User: Which surface of the target does this nanobody cover? The target is a peptidoglycan DD-metalloendopeptidase family protein from Galliscardovia ingluviei, possibly just one domain of it.

Target: MSTNETNSASTNYSSQSNSFIQIRGSKPAKSITISDSQSQHKQCRIRWQWPVEHRQDSVPTILRHFEKPPAAWLAGHRGIDIKSQEQESVIAPARGVIRYAGIIAGVPTVSLQHQEGVVSSYQPARLLPTLHIGSTVTQGEPFGVITYAQSSAMHCTQCLHWGVFMPEHPPQYRNPMQYIEPQTIVLKPYEPRS

Starting nanobody: QVQLQESGGGLVQPGGSLRLSCAASGSISNIIKVGWYRQTPGNQRELVATILGYDIINYADSLKGRFTISRENAENTVYLQMNSLKPEDTAIYYCKYRGVATPHSDDYYWGQGTQVTVSS

Predicted structure:
């Protein structure tokens, strides 16, 4: 966008370029070691965990992959469907805040707001009774329970639908696998672009 | 229409301190994130600090340790305590609130800005 001078800055984004800085791919592996001089910025690379219970040495079964709709109102698949069972825990894939817990189109739904600006969504799931909208959850913490509903909007039985989106108008959906797979996020270096 | 107004800016000597506050002129429900940004002439606004929820805090690396963001739970007020100020902290400081508008979308609110000038 526009910005330059200021805008020039973002000419194309400012006004409140609420734009989106795309994730700048880059690289490295796991890093990490925090020294005092780097205590200000512990680790730039955060890999999400799977939001379902699974055996330590296995990867959950994905029953349906992400298929970005050509437009917000058109068909597609706005998340992934992971094989799971009613009454299993829903696990926070990353640190966040409970954003929503309720019923959407007859389906119990919970969502988390994350620091990266994205929202993760979970259906069919109900929030644990010890948590409330606004509660903070840490990565790996159980926060919900898979709870089936009788609704024509449910995608499948024996699965958890996991969505990730930017909460814009209209929402911008992303493939959750982008957060599970290794990726390089360098917050400090000068945008090591692709 | 909600309007945010910053206060607490002004002229201060290097090494000094200022405390900025940001208040909303109306009701904003479901505020999920609050933050402070700053801008110098000719540049884009840059992050200073944010609070997601009430306790997930993030600071720009260069400012960590000198600035502290806080938020009052019962009020629509967010603060930025700035200590050990340096001339390079001179900028217009803006607050930003993010409210949950629907389960799938947010609304964003910006303040009008308050000038902070650090000069000897």
């Amino acid at each position: 966008m526009s910005t330059n001078e200021t805008n020039s800055a973002s000419t194309n984004y400012s006004s409140q370029s609420n734009s989106f800085i795309q994730i700048r791919g880059s690289k490295p592996a796991k890093s990490i070691t925090i020294s005092d001089s780097q205590s200000q910025h512990k680790q730039c690379r955060i890999r999400w965990q799977w939001p379902v219970e699974h055996r330590q040495d296995s990867v959950p079964t994905i029953l349906r992959h992400f298929e970005k709709p050509p437009a917000a109102w058109l068909a597609g698949h706005r998340g992934i469907d992971i094989k799971s069972q009613e009454q299993e825990s829903v696990i926070a894939p990353a640190r966040g805040v409970i954003r929503y817990a309720g019923i959407i189109a007859g389906v119990p739904t919970v969502s988390l707001q994350h620091q990266e600006g994205v929202v993760s969504s979970y259906q069919p799931a109900r929030l644990l009774p010890t948590l409330h909208i606004g509660s903070t959850v840490t990565q790996g913490e159980p926060f919900g329970v898979i709870t089936y509903a009788q609704s024509s909007a449910m995608h499948c039985t024996q699965c958890l639908h996991w969505g990730v989106f930017m909460p814009e108008h209209p929402p911008q959906y992303r493939n959750p696998m982008q957060y599970i797979e290794p990726q390089t996020i360098v917050l400090k270096p000068y945008e090591p672009r692709s | 229409q909600v309007q945010l107004q910053e206060s607490g800016g002004g002229l201060v000597q290097p090494g000094g301190s200022l405390r900025l506050s940001c208040a909303a002129s109306g009701s904003i429900s479901n505020i999920i994130k609050v933050g402070w940004y700053r801008q110098t002439p000719g540049n884009q606004r840059e992050l200073v600090a944010t609070i997601l929820g009430y306790d997930i805090i993030n600071y720009a690396d260069s400012l960590k340790g000198r600035f502290t963001i806080s938020r009052e739970n019962a009020e629509n007020t967010v603060y930025l305590q700035m200590n050990s100020l340096k001339p390079e902290d001179t900028a217009i400081y803006y607050c930003k609130y993010r409210g949950v508008a629907t389960p799938h979308s947010d609304d964003y609110y910006w303040g009008q800005g308050t000038q902070v000038t650090v000069s000897s």

Model: It covers several strands and their adjoining loops. CDR1 and CDR2 sit around the target's Val97, Gln113, Gln115 and Thr136, while CDR3 runs past Arg99 to the stretch from Phe165 to Pro171. Numbering is sequential along each chain and follows no antibody scheme. All structures and outcomes here are model predictions, so experiments might show something different.

User: Take the starting nanobody as the template, meaning the best design so far. Its Thr102, in CDR3, makes a backbone hydrogen bond to the target's Arg99. What does T102W do?

Model: It is predicted to weaken binding. Trp102 only grazes Arg99, and the hydrogen bond is gone. The binder shifts, bringing its Tyr54 against the target's Gly134. The bulky ring probably pushes CDR3 out of position.

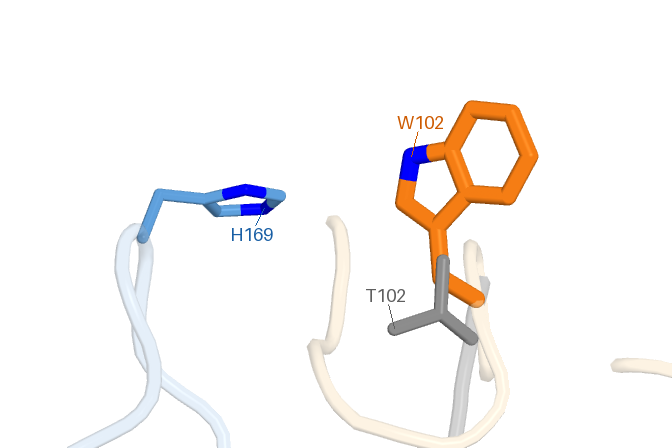
T102W near the target's His169, with the old binder overlaid on the new pose, the old side chain gray, the new one orange and the target blue. Dashes in these pictures mark polar contacts in a single prediction; the text counts only contacts that most of the models share.

User: Asp106 in CDR3 forms a salt bridge with the target's Arg99, lies against Pro167, and makes backbone hydrogen bonds to Pro167 and His169. How does D106S fare?

Model: It ranks about the same, so the template keeps aspartate. Despite a shift, Ser106 hydrogen-bonds to Arg99 and retains the Pro167 and His169 contacts. A small polar side chain seems sufficient, even without the charge.

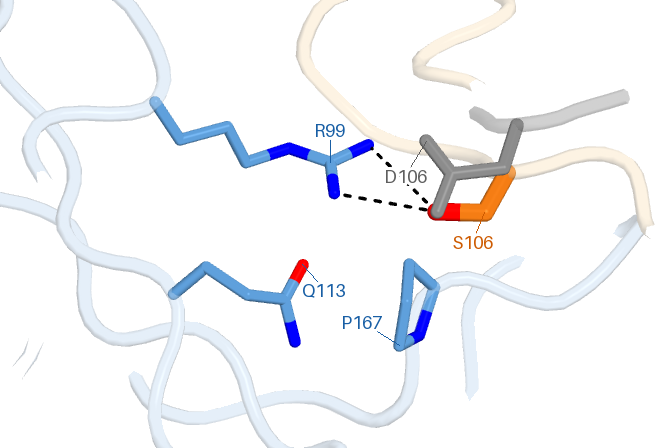
D106S with the target's Arg99, Gln113 and Pro167.

User: What about Y108R? The binder's Tyr108, also in CDR3, has no lasting contact with the target.

Model: This design is predicted to bind more tightly and becomes the template. The binder moves somewhat, and Arg108 forms a salt bridge with the target's Glu168. Pairing with that acidic loop residue plausibly explains the gain.

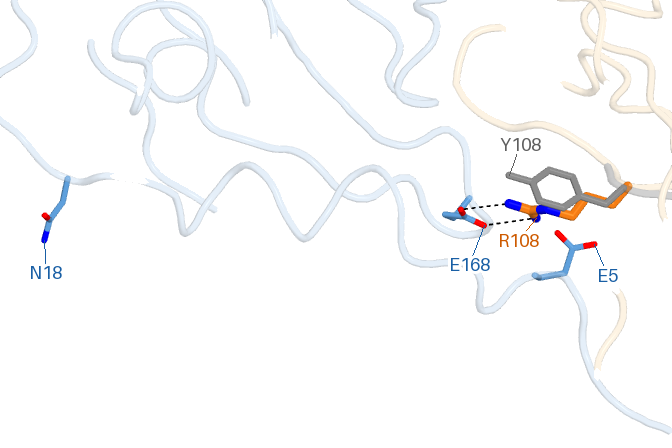
Y108R with the target's Glu5, Asn18 and Glu168.

User: Suppose R108Y gives up that salt bridge while G99R replaces the binder's Gly99, a CDR3 residue with no stable target contact.

Model: The pair ranks better than the template and replaces it. The binder shifts, but neither its Arg99 nor the restored Tyr108 holds on to the target, so the contacts don't explain the gain. G99R is now the only difference from the start, which credits it with the improvement over that sequence. Replacing a flexible glycine may steady CDR3.

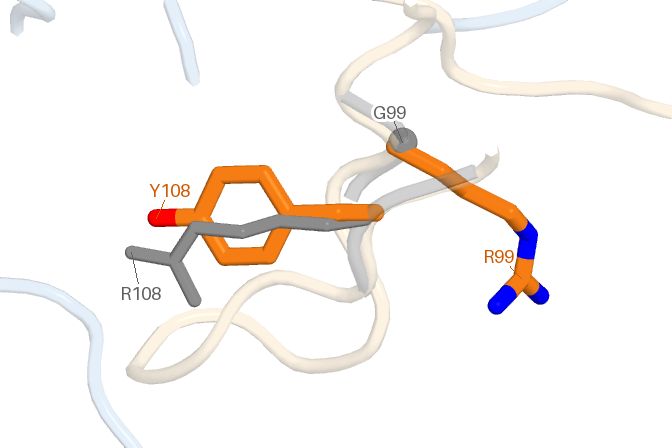
G99R and R108Y, with the old binder overlaid on the new pose and no target residue near enough to draw.

User: In CDR2, Tyr54 just brushes the target's Gly134. What happens with Y54R?

Model: Predicted binding is essentially unchanged, and tyrosine stays. After a shift, Arg54 skims the target's His132, Ile133 and Gly134. This position seems too peripheral for arginine to gain a firm hold.

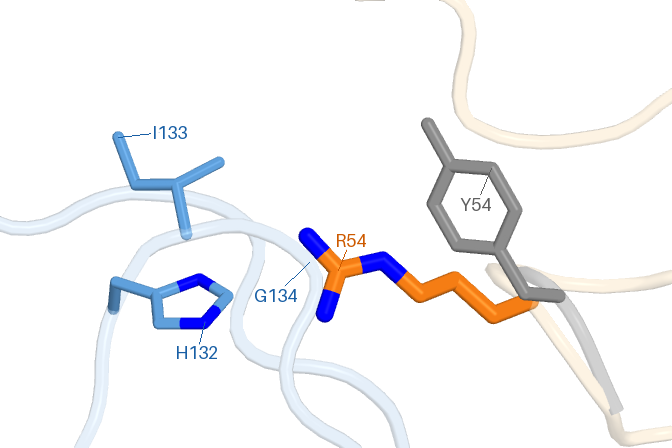
Y54R with the target's His132, Ile133 and Gly134, the old binder overlaid on the new pose.

User: Its neighbor Asp55 hydrogen-bonds to the target's Thr136. And D55W?

Model: That substitution is expected to hurt. The binder shifts, and Trp55 makes only faint contact with the target's Arg95 and Thr136. It likely trades a well-placed hydrogen bond for a ring with nowhere to nestle.

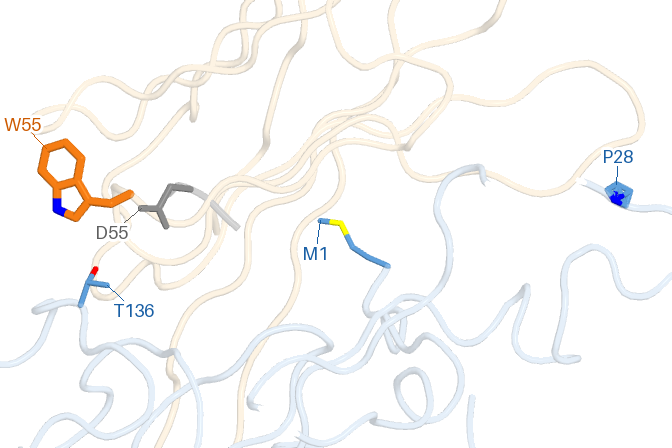
D55W with the target's Met1, Pro28 and Thr136.

User: Ile56 in CDR2 rests on the target's Arg95, Gly96, Gln115 and Thr136, and His104 in CDR3 rests on Phe165 and Pro171. How do I56N and H104F do together?

Model: They are predicted to weaken binding. The nanobody docks differently, with Asn56 only grazing Arg95 and Gln115. Phe104 keeps both of histidine's partners and adds the target's Ile104. Lost packing at position 56 is a plausible cause, but this design cannot separate the substitutions.

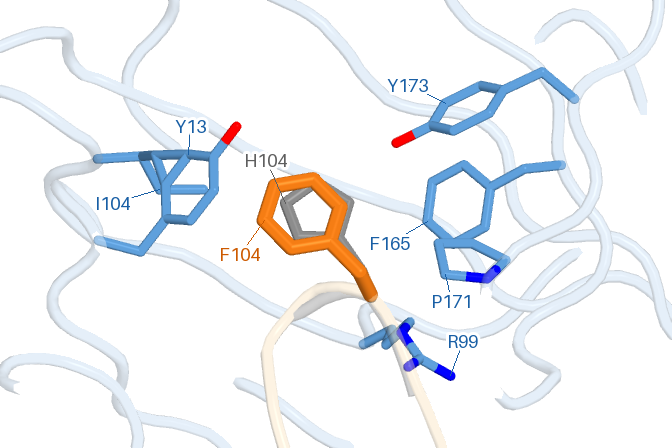
H104F with the target's Tyr13, Arg99, Ile104, Phe165, Pro171 and Tyr173, the old binder overlaid on the new pose.

User: What if H104V replaces that histidine on Phe165 and Pro171, and Y54M replaces the tyrosine brushing Gly134?

Model: The design ranks about level with the template, which stays. The binder shifts and Met54 has no lasting contact, while Val104 still sits against the target's Phe165 and Pro171. That nonpolar patch appears to accept a side chain without a ring, although the two effects could offset each other.

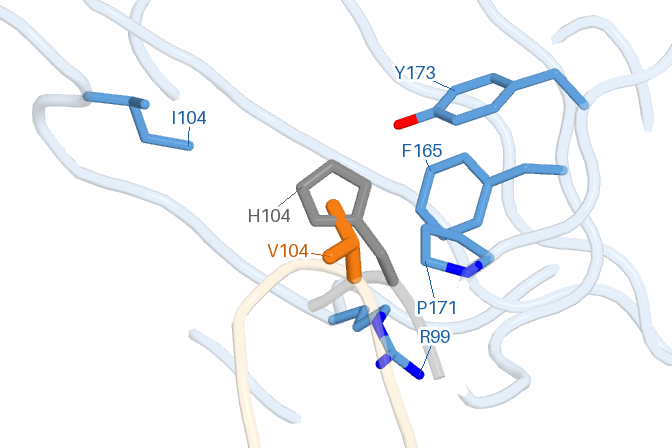
H104V with the target's Arg99, Ile104, Phe165, Pro171 and Tyr173.

User: Consider Y54S with D106W. Tyr54 has its light touch on the target's Gly134, and Asp106 engages Arg99, Pro167 and His169.

Model: This design is predicted to bind far more weakly. The nanobody takes a different position, where Ser54 skims the target's Thr136 and Trp106 lies against Gln113, having lost all of aspartate's contacts. Since serine is tolerated at 106, tryptophan's bulk is a likely culprit, though neither substitution is isolated.

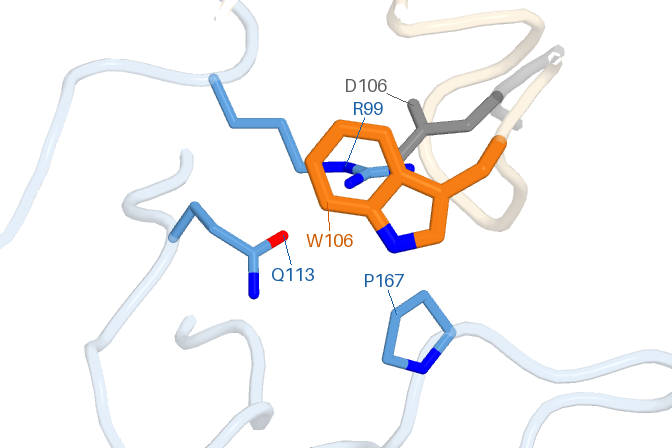
D106W with the target's Arg99, Gln113 and Pro167, the old binder overlaid on the new pose.

User: Asn30 in CDR1 grazes the target's Asn12, as Tyr54 does Gly134. What comes of N30T with Y54L?

Model: The combination ranks worse. In a shifted complex, Thr30 settles against the target's Asn12 and Tyr13, while Leu54 has no stable contact. Added packing evidently doesn't guarantee a gain, and the contacts leave the cause of the decline unclear.

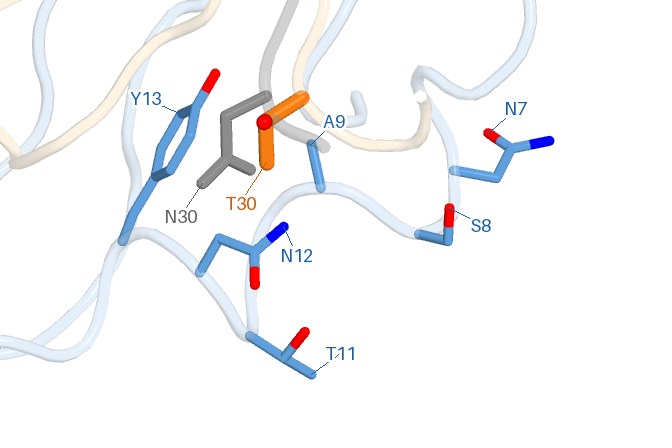
N30T with the target's Asn7, Ser8, Ala9, Thr11, Asn12 and Tyr13.

User: Gly53 in CDR2 lightly touches the target's Val97. What is the prediction for G53D?

Model: It is expected to hurt badly. The nanobody cannot be placed reliably, so there are no new contacts to interpret. Aspartate may crowd a charge against nonpolar Val97, or the loop may need a backbone shape that glycine allows.

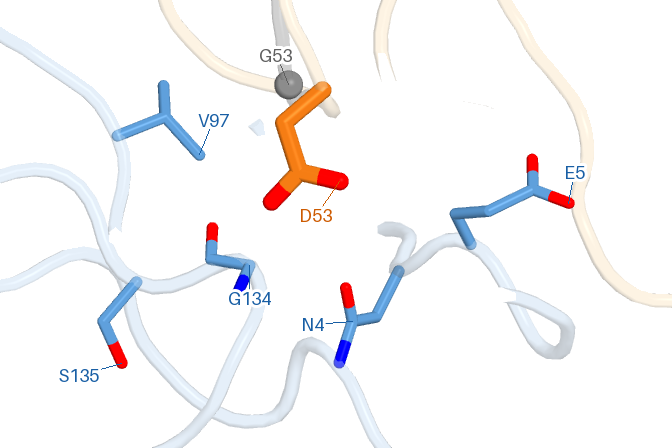
G53D overlaid on the template's pose, with the target's Asn4, Glu5, Val97, Gly134 and Ser135.

User: How about I56N alone, replacing the isoleucine that lies on the target's Arg95, Gly96, Gln115 and Thr136?

Model: Binding is predicted to weaken. The nanobody again docks differently, and Asn56 merely brushes Arg95, Val97 and Thr136. Polar asparagine probably cannot reproduce isoleucine's snug nonpolar fit. This substitution could therefore account for the earlier loss alongside H104F.

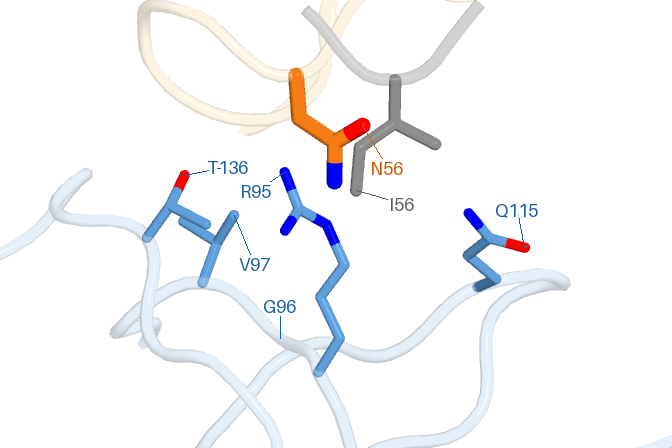
I56N with the target's Arg95, Gly96, Val97, Gln115 and Thr136.

User: Neither Ile31 in CDR1 nor Ile57 in CDR2 stays in contact with the target. What do I31K and I57Y do?

Model: Together they are expected to hurt. The binder shifts, Lys31 finds no steady partner, and Tyr57 gains a backbone hydrogen bond to the target's Gln115. Those contacts don't explain the loss. Either isoleucine might help support its own loop.

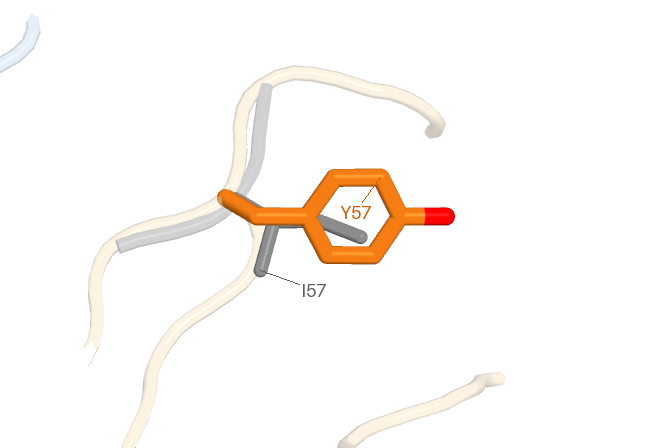
I57Y, with the old binder overlaid on the new pose and no target residue near enough to draw.

User: And Y54N with Y59R? Both are in CDR2, where Tyr54 grazes the target's Gly134 and Tyr59 has no lasting contact.

Model: That design ranks worse. Although the binder shifts, Asn54 still grazes Gly134 and Arg59 gains no partner. The contacts offer no explanation, and neither substitution can be singled out.

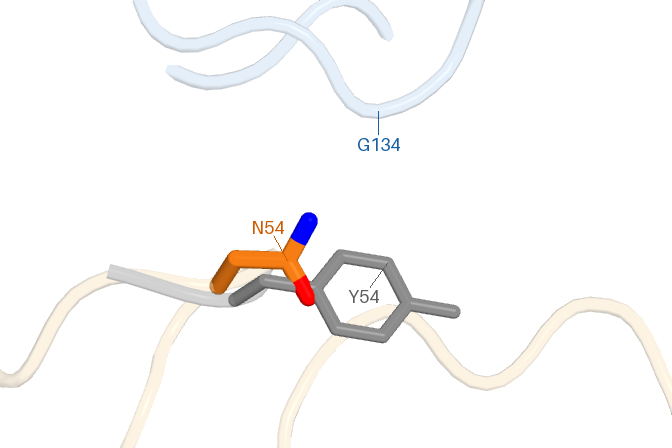
Y54N with the target's Gly134, the old binder overlaid on the new pose.

User: Ser105 in CDR3 makes a backbone hydrogen bond to the target's Arg99 and leans on His169, while Asn30 brushes Asn12. What about N30H with S105G?

Model: Predicted binding is about the same, so the template stays. The nanobody sits differently, with His30 skimming the target's Ile133 and Gly105 only lightly touching Arg99, Pro167, Glu168 and His169. The new arrangement may compensate for serine's lost contacts.

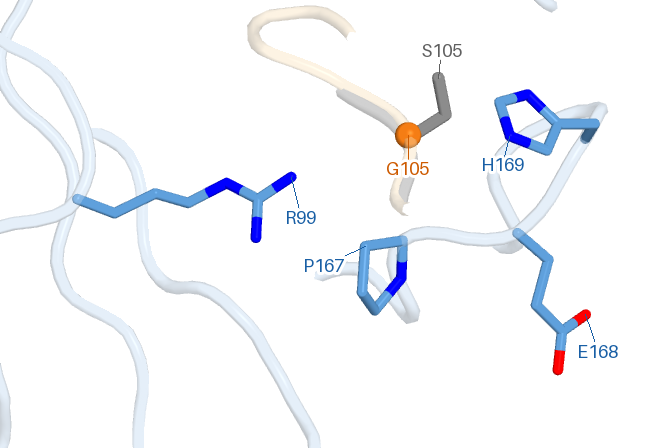
S105G with the target's Arg99, Pro167, Glu168 and His169, the old binder overlaid on the new pose.

User: Which design comes out best overall?

Model: The one carrying only G99R. It ranks far better than the start, with essentially the same contacts and a moderately confident predicted interface.

Its sequence: QVQLQESGGGLVQPGGSLRLSCAASGSISNIIKVGWYRQTPGNQRELVATILGYDIINYADSLKGRFTISRENAENTVYLQMNSLKPEDTAIYYCKYRRVATPHSDDYYWGQGTQVTVSS

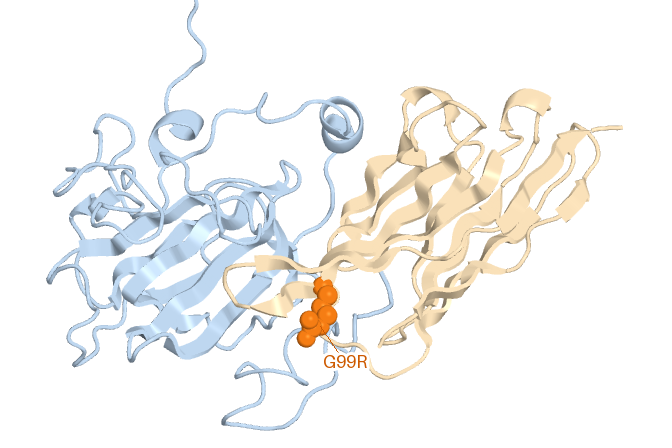
The whole final complex, with the target pale blue, the binder pale orange and the substituted Arg99 side chain as orange spheres.

User: So what does this target want from a binder?

Model: The predictions favor nonpolar packing on the strands, with the binder's Ile32 and Leu52 on the target's Val97 and Gln113, and Ile56 beside Arg95 and Gly96. Of these, only Ile56 is varied, and it is preferred over asparagine. Nearby, they favor glycine at 53 and a hydrogen-bonding aspartate at 55.

In CDR3, the modelled interface rests on backbone hydrogen bonds from Thr102, Pro103 and Ser105 to the target's Arg99, and on Asp107 bonding to His169. Position 106 suits a small polar residue, aspartate or serine, and 104 needs a side chain that can pack on the target's Phe165 and Pro171. Arginine at binder position 99 is favored despite lacking a steady contact. Arginine at 108, reaching the target's Glu168, is also expected to help, but the two are untested together.

The predictions argue against tryptophan at 55, 102 and probably 106, aspartate at 53 and asparagine at 56. No design that changes the peripheral positions 30 or 54 ranks better.